The target was the archaeal ribonuclease VapC9, or possibly one domain of it.

Target sequence: MKIILDTNALMVPVQFGVDIFSELSSLNFDEYLVPSGVVRELKGIASSGHGLDQNAARVALSIVPRFRIIETVGAVDDAILRLAIEIGAAVFTNDSELLRRLRDCGVNVVYMRQRSYLESIP

Starting nanobody, numbered sequentially along the chain: EVQLVESGGGLVQPGGSLTLSCAASGSTSGIFWMAWYRQAPGKKRELVAGITISGETGYADSVKGRFTISRDNAKNSVYLQMNSLRAEDTAVYYCAVLKDDNKLKMHWGQGTLVTVSS

Predicted structure:
Amino acid sequence: MKIILDTNALMVPVQFGVDIFSELSSLNFDEYLVPSGVVRELKGIASSGHGLDQNAARVALSIVPRFRIIETVGAVDDAILRLAIEIGAAVFTNDSELLRRLRDCGVNVVYMRQRSYLESIP
Amino acid sequence: EVQLVESGGGLVQPGGSLTLSCAASGSTSGIFWMAWYRQAPGKKRELVAGITISGETGYADSVKGRFTISRDNAKNSVYLQMNSLRAEDTAVYYCAVLKDDNKLKMHWGQGTLVTVSS
């Protein structure tokens, strides 16, 4: 199954010490997609941020080349929603506002529960 | 397989200092991020400090200015200098590394206990 990774999802391994790729594999996801807007957001956090978020973004950027990067335009949340509908992909996000928008459109969402593991909706 | 061994934990008075050490051995090629996490009784594990292979550091707000992370690439080791220790710093401290492999798996040590108590 296909899953789109949001900016905050790519920061989880560092921020929370969660092995997200083992978790995603156990949920039957084997194709990981990163919107180019997400890469730009990570670069912004890595260059202008501080502390653990800057560190997490820099680590996320080092792993991004392993994934399929999809060119997107416009606001990142809008681009994620549009891409998920177009290609029938799930979305991994911990942003509650984006999660609500995705669910309203019938997109399957993966999120981190209890800061320790991933859960799918539905 | 990478193996991580933490050392340097113990009992210390408030305001005191400790240095934690973590040595990585075994399959250490491809390590690009090393960090210290901690878990206090009844709490979730939290990231304390991290360092990239290029030496870029990050700290939790609760320890910024008191803790310093450093690494020795030749020894595949990471260190946490903890100064001005408080009772709230009492926890099991875990060394962790992220390797550049197909699974991008976090590897964990067994932990070392730090107790800050008068």

All structures and binding outcomes described here were computed, and none was measured.

The first design carried K105R in the binder's CDR3, where the lysine had only grazed target D19. The mutation was expected to make little difference, and the starting sequence remained the working design. Arginine stayed just as marginal to D19, so exchanging one long, positive side chain for another probably left the interface much as it was.

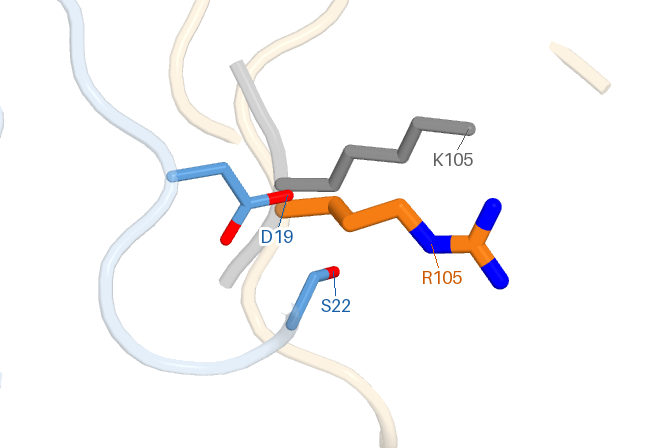
Binder mutation K105R is shown near target D19 and S22, with the old side chain in gray, the new one in orange and target residues in blue. Each close-up shows one of several predicted models, with close polar atoms joined by dashes; the discussion ignores those that don't recur across predictions.

The second design combined G58N in CDR2 with D101R and N102D in CDR3. Binder G58 had lain lightly against target G51, L52 and N55, while D101 had made a backbone hydrogen bond to target R66 and N102 had brushed the same arginine. Together the mutations were expected to hurt greatly, and they were dropped. The binder could not be placed reliably on the target, which left no new contacts to inspect and no way to single out a cause.

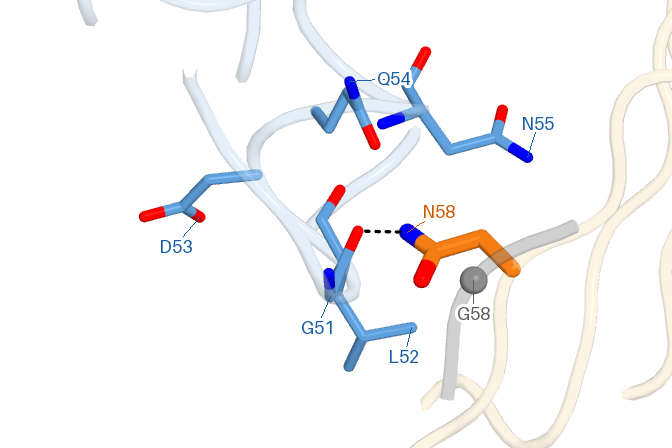
Binder mutation G58N is shown beside target G51, L52 and N55.

G58L, L104A and K105Y were tried together next. Binder L104 had packed against target F21, I63 and R66, whereas G58 had only skimmed target G51, L52 and N55, and K105 had scarcely reached target D19. This set was also expected to hurt badly and was discarded. No dependable binding geometry emerged. Added bulk at position 58, lost packing at 104 or the aromatic ring at 105 could each have contributed.

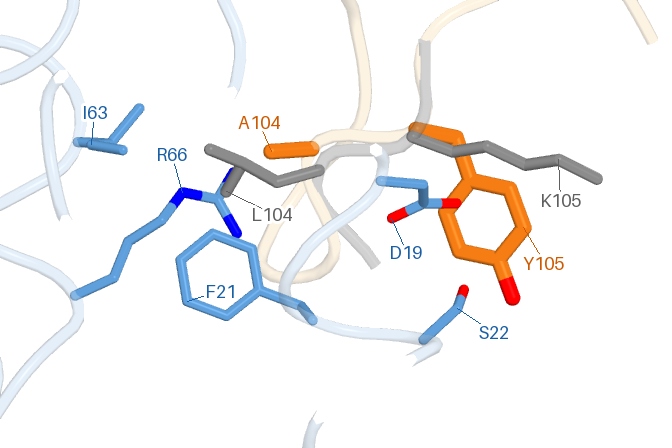
Binder mutations L104A and K105Y are overlaid on the working design's pose near target D19, F21, I63 and R66.

G58M changed only the binder glycine that sat beside target G51, L52 and N55. On its own it was expected to hurt severely, so the working design stood. The model gave no trustworthy complex. Because glycine has no side chain, its sparse contacts may have marked a close approach between the proteins, with no room for methionine.

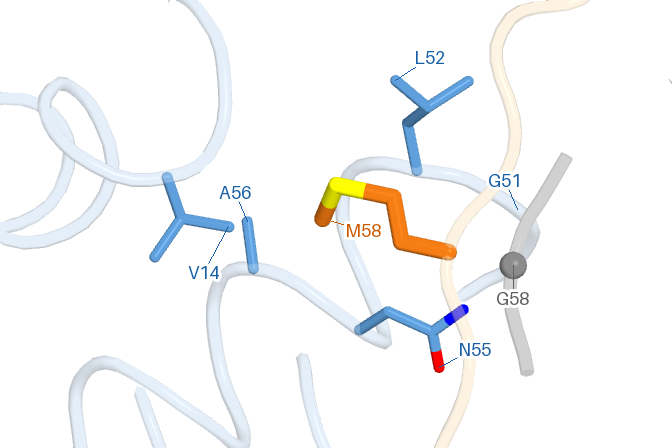
Binder mutation G58M is shown with target V14, G51, L52 and N55.

G50H replaced another CDR2 glycine, which had been in faint contact with target L52 and N55. The histidine was expected to hurt a great deal and was not kept. The binder's position became uncertain, plausibly because the ring crowded either this stretch of the target or the neighboring binder side chains.

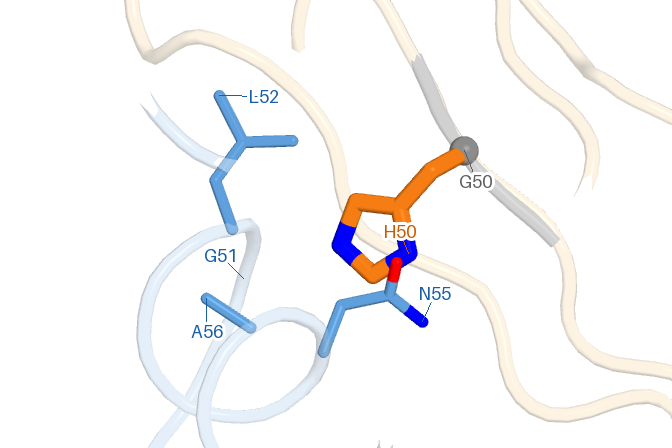
Binder mutation G50H is overlaid on the working design's pose beside target L52 and N55.

The sixth design brought together G50Y, T52M and D100N. Binder G50 had grazed target L52 and N55, T52 had grazed target N55 and V59, and D100 had formed a salt bridge with target R66. The combination was expected to hurt heavily and was set aside. With no reliable complex, possible crowding by the larger CDR2 side chains could not be separated from the removal of the charge in CDR3.

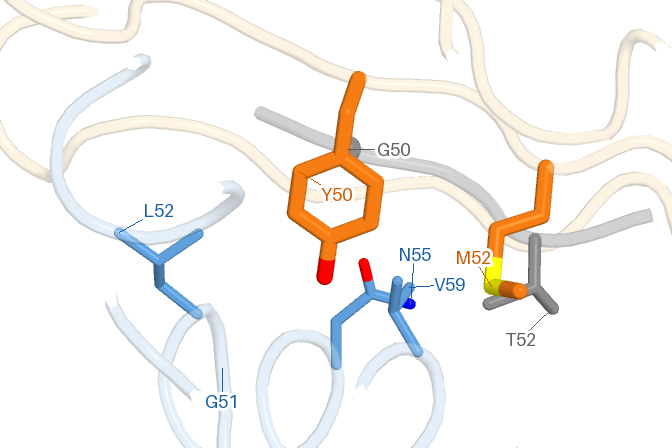
Binder mutations G50Y and T52M are shown near target G51, L52, N55 and V59.

D100P put proline in place of the CDR3 aspartate that had been salt-bridged to target R66. It was expected to help greatly, and this variant became the working design. P100 packed against target S62, while binder F32 gained packing on target R58 and binder L104 on target P13. Along with the salt bridge, the binder lost the contact of F32 with target I63 and those of D101 and L104 with target R66. Proline restricts the backbone, so it may have held the loop in a shape that fitted well enough to outweigh these losses.

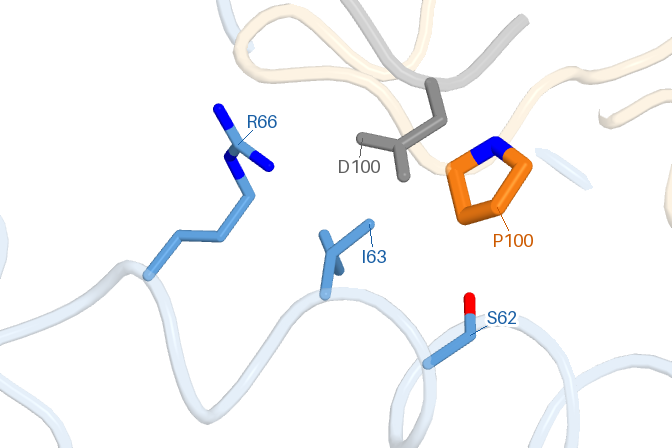
Binder mutation D100P is shown with target S62, I63 and R66.

P100T then replaced that proline, which had rested on target S62. Threonine was expected to hurt, and P100 was retained. The new side chain made only glancing contact with S62. This suggested that the proline's ring or rigidity mattered, beyond simply removing the aspartate's charge.

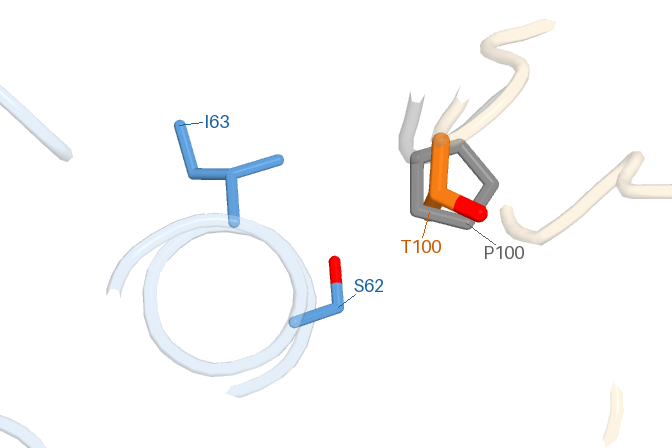
Binder mutation P100T is shown beside target S62 and I63.

G58N was next tested alone, at the binder glycine still lying lightly against target G51, L52 and N55. The mutation was expected to hurt sharply and was rejected. No convincing placement of the binder was found. Polar asparagine had now fared like nonpolar methionine, which pointed to size or glycine's backbone freedom, more than polarity, as the constraint.

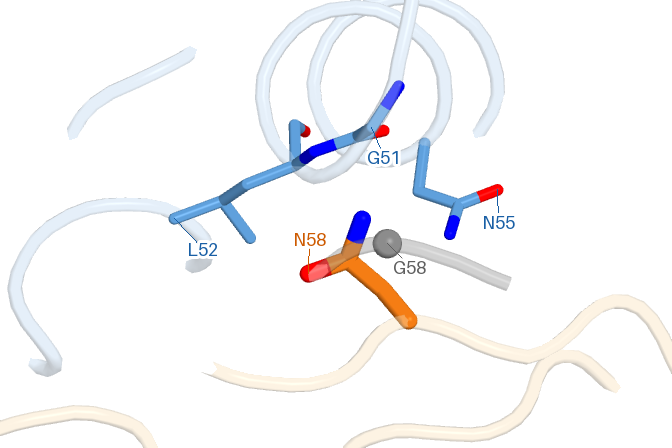
Binder mutation G58N is shown with target G51, L52 and N55.

The tenth design carried only L104A, shortening a CDR3 leucine that had packed against target P13, F21 and I63. This was expected to help, and it joined P100 in the working design. Alanine still reached target F21 and I63, binder F32 gained packing on target S62, and binder N102 formed a backbone hydrogen bond to target R66. The smaller side chain may have let the loop settle more comfortably. The earlier setback with L104A therefore probably came from its companion mutations, although that design had also lacked P100.

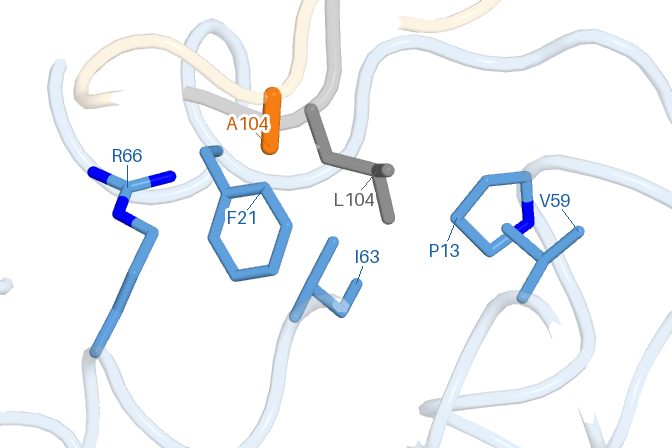
Binder mutation L104A is shown among target P13, F21, V59, I63 and R66.

G58A, Y59E and P100L followed as a group. In the working design, binder G58 made a backbone hydrogen bond to target N55, Y59 brushed target L52, and P100 sat against target S62. The group was expected to hurt greatly and was not carried forward. The complex could not be modelled with confidence. Earlier single mutations made the losses of glycine and proline both plausible causes, but the effect of alanine alone at position 58 remained unknown.

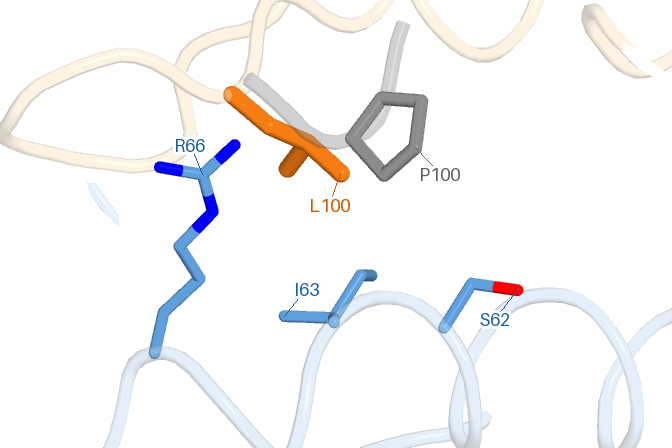
Binder mutation P100L is shown near target S62, I63 and R66.

Another combination comprised G50K, I51L and P100E. Binder G50 had made slight contact with target L52 and N55, I51 had just reached N55, and P100 had packed against target S62. These mutations were expected to hurt severely, leaving the working design unchanged. No stable placement was predicted. A long lysine at a glycine site and the removal of the proline were likely liabilities, though neither was isolated here.

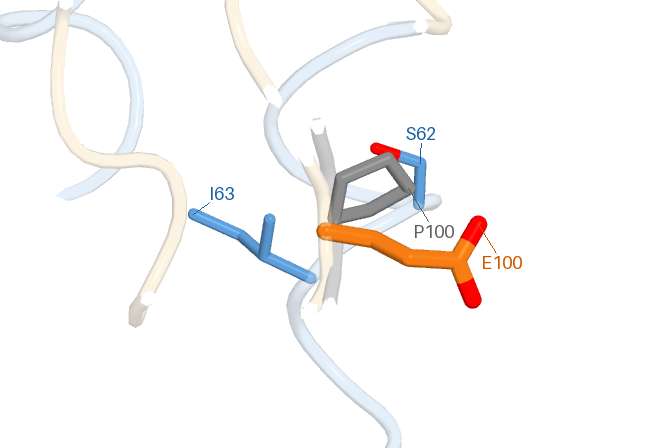
Binder mutation P100E is overlaid on the working design's pose beside target S62 and I63.

F32S removed the CDR1 aromatic ring that had lain across target R58, V59 and S62. Serine was expected to hurt, so the phenylalanine stayed. S32 made only faint contact with V59 and S62, and a new backbone hydrogen bond from binder P100 to target R66 did not make up the difference. A small polar side chain probably covered too little of this helical surface.

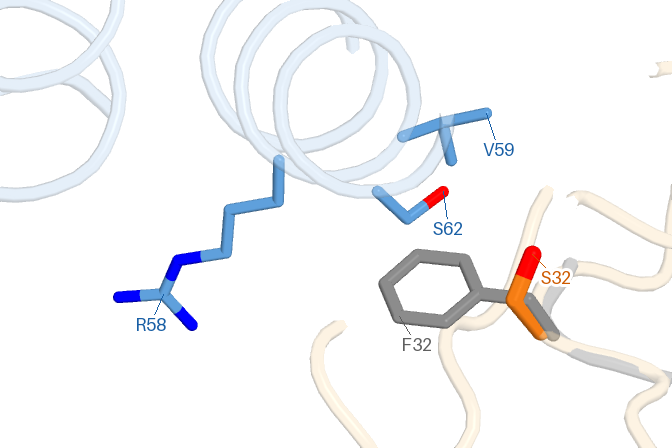
Binder mutation F32S is shown against target R58, V59 and S62.

E56R reversed a charge in CDR2. The glutamate had packed against target R58 and formed a salt bridge with it, besides making a backbone hydrogen bond to target N55. The reversal was expected to hurt and was not adopted. R56 kept the hydrogen bond and the packing but brought positive charge close to R58, and binder N102 lost its backbone hydrogen bond to target R66. Turning an attraction into a repulsion was the likeliest explanation.

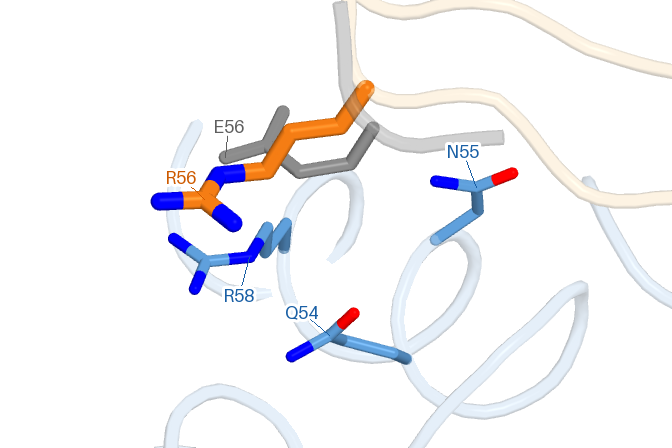
Binder mutation E56R is shown with target Q54, N55 and R58.

F32P returned to the binder phenylalanine that covered target R58, V59 and S62. Proline here was expected to hurt badly, and F32 was again retained. P32 hardly reached V59 and S62, and binder P100 lost its packing on S62 as well. As with serine, the missing aromatic surface was a likely cause, and proline may also have distorted CDR1.

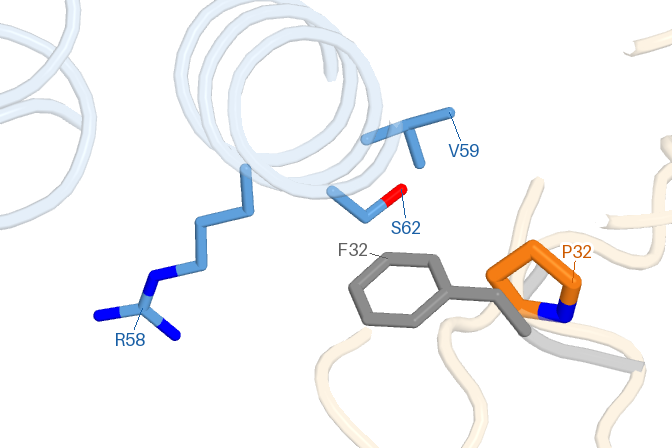
Binder mutation F32P is shown beside target R58, V59 and S62.

G50Y was then made by itself, at the binder glycine bordering target L52 and N55. It was expected to hurt greatly and was dropped. The prediction yielded no credible binding geometry. Tyrosine thus behaved as histidine had, consistent with too little space for a ring at this position.

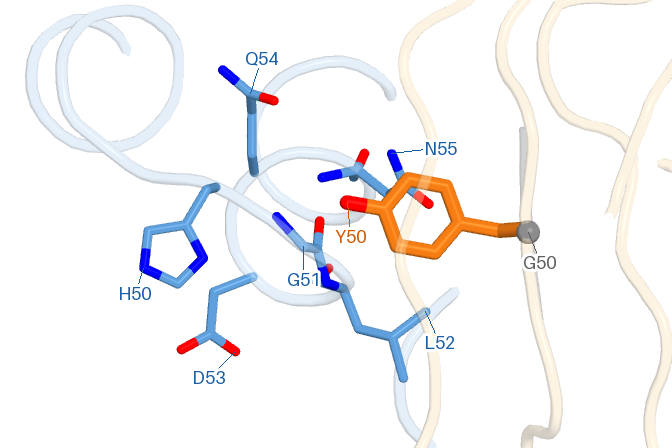
Binder mutation G50Y is overlaid on the working design's pose near target G51, L52 and N55.

The seventeenth design altered CDR3 with L98I, N102E and M106P. Binder L98 had packed against target V59, N102 had made a backbone hydrogen bond to target R66, and M106 had only skimmed target P13 and G17. The set was expected to help, and all three mutations entered the working design. I98 packed against both P13 and V59, P106 lay on the target loop of G17, V18 and D19, and E102 had no persistent target contact. Binder W33 and the I51 backbone gained hydrogen bonds to target N55, and P100 gained a backbone hydrogen bond to R66. Meanwhile binder G58 lost its bond to N55, and A104 its packing on target F21. Broader coverage of the target from P13 to D19 may have explained the gain, but no single mutation could be credited.

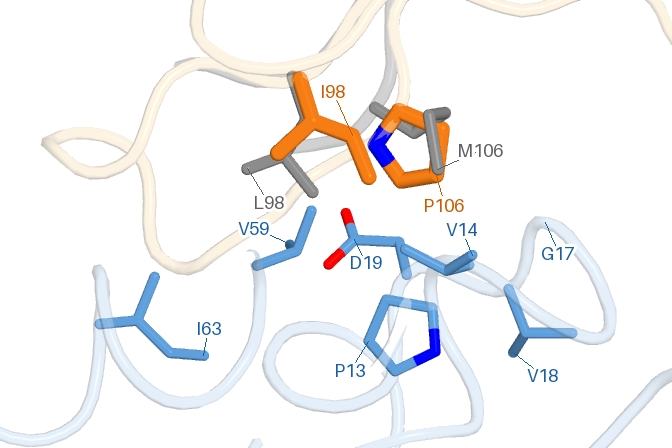
Binder mutations L98I and M106P are shown with target P13, G17, V18, D19 and V59.

T52V exchanged a hydroxyl for a methyl group on a CDR2 residue that had packed against target N55. It was expected neither to help nor to hurt appreciably, and the threonine was kept. Valine also packed against N55, although binder I51 lost its backbone hydrogen bond to that residue and binder E56 its packing on target R58. The similar branched shape apparently served about as well without the hydroxyl.

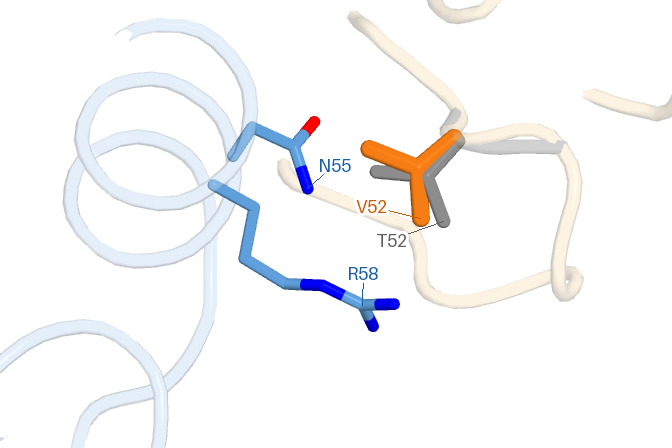
Binder mutation T52V is shown near target N55 and R58.

Y59H changed a CDR2 tyrosine that had only brushed target L52. The expected effect was essentially neutral, so the working design stood. Histidine touched L52 just as lightly, suggesting that neither ring contributed much to the interface.

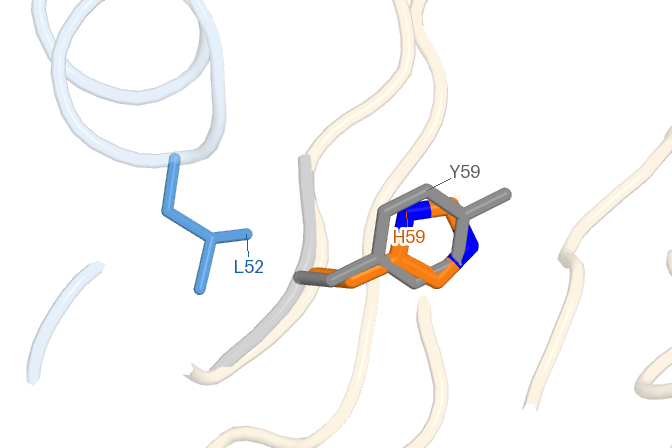
Binder mutation Y59H is shown beside target L52.

The best design overall was the seventeenth, which differed from the start by L98I, D100P, N102E, L104A and M106P. It was predicted to bind far better than the starting nanobody, and its interface was modelled with confidence.

Final sequence: EVQLVESGGGLVQPGGSLTLSCAASGSTSGIFWMAWYRQAPGKKRELVAGITISGETGYADSVKGRFTISRDNAKNSVYLQMNSLRAEDTAVYYCAVIKPDEKAKPHWGQGTLVTVSS

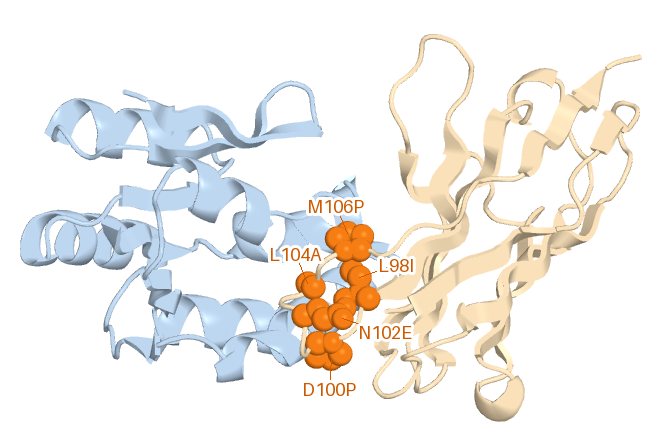
The whole final complex is shown with the target in pale blue, the binder in pale orange and the side chains that differ from the start as orange spheres.

Overall, the predictions favored a binder that covered the target's helical surface from L52 to R66 together with the patch from P13 to F21. On the helical surface, they favored a large aromatic side chain at binder position 32, against target R58 and V59, and an acidic one at position 56, paired with R58. Target N55 was held by hydrogen bonds from binder W33 and the backbones of I51 and E56, with either threonine or valine packing beside it at position 52. Binder W33 also lay against target V14 and V59. In the framework, Y37, R45, L47 and W108 met target V14, G17 and L52 between them, and K44 reached target Q114, although neither W33 nor these framework residues were varied.

In CDR3, the predictions favored compact, nonpolar side chains. Proline at binder position 100, against target S62, and alanine at 104, against target P13 and I63, each had support from a single mutation. Isoleucine at 98 and proline at 106 were supported only as a set with N102E. Binder K103 and K105 completed this edge by packing against target F21, F67 and D19.

The predictions argued against replacing binder G50 or G58, since every design that did so was expected to bind far worse, however little those glycines seemed to touch. They also disfavored removing the ring at position 32, placing a positive charge at 56 opposite target R58, and giving up the proline at 100.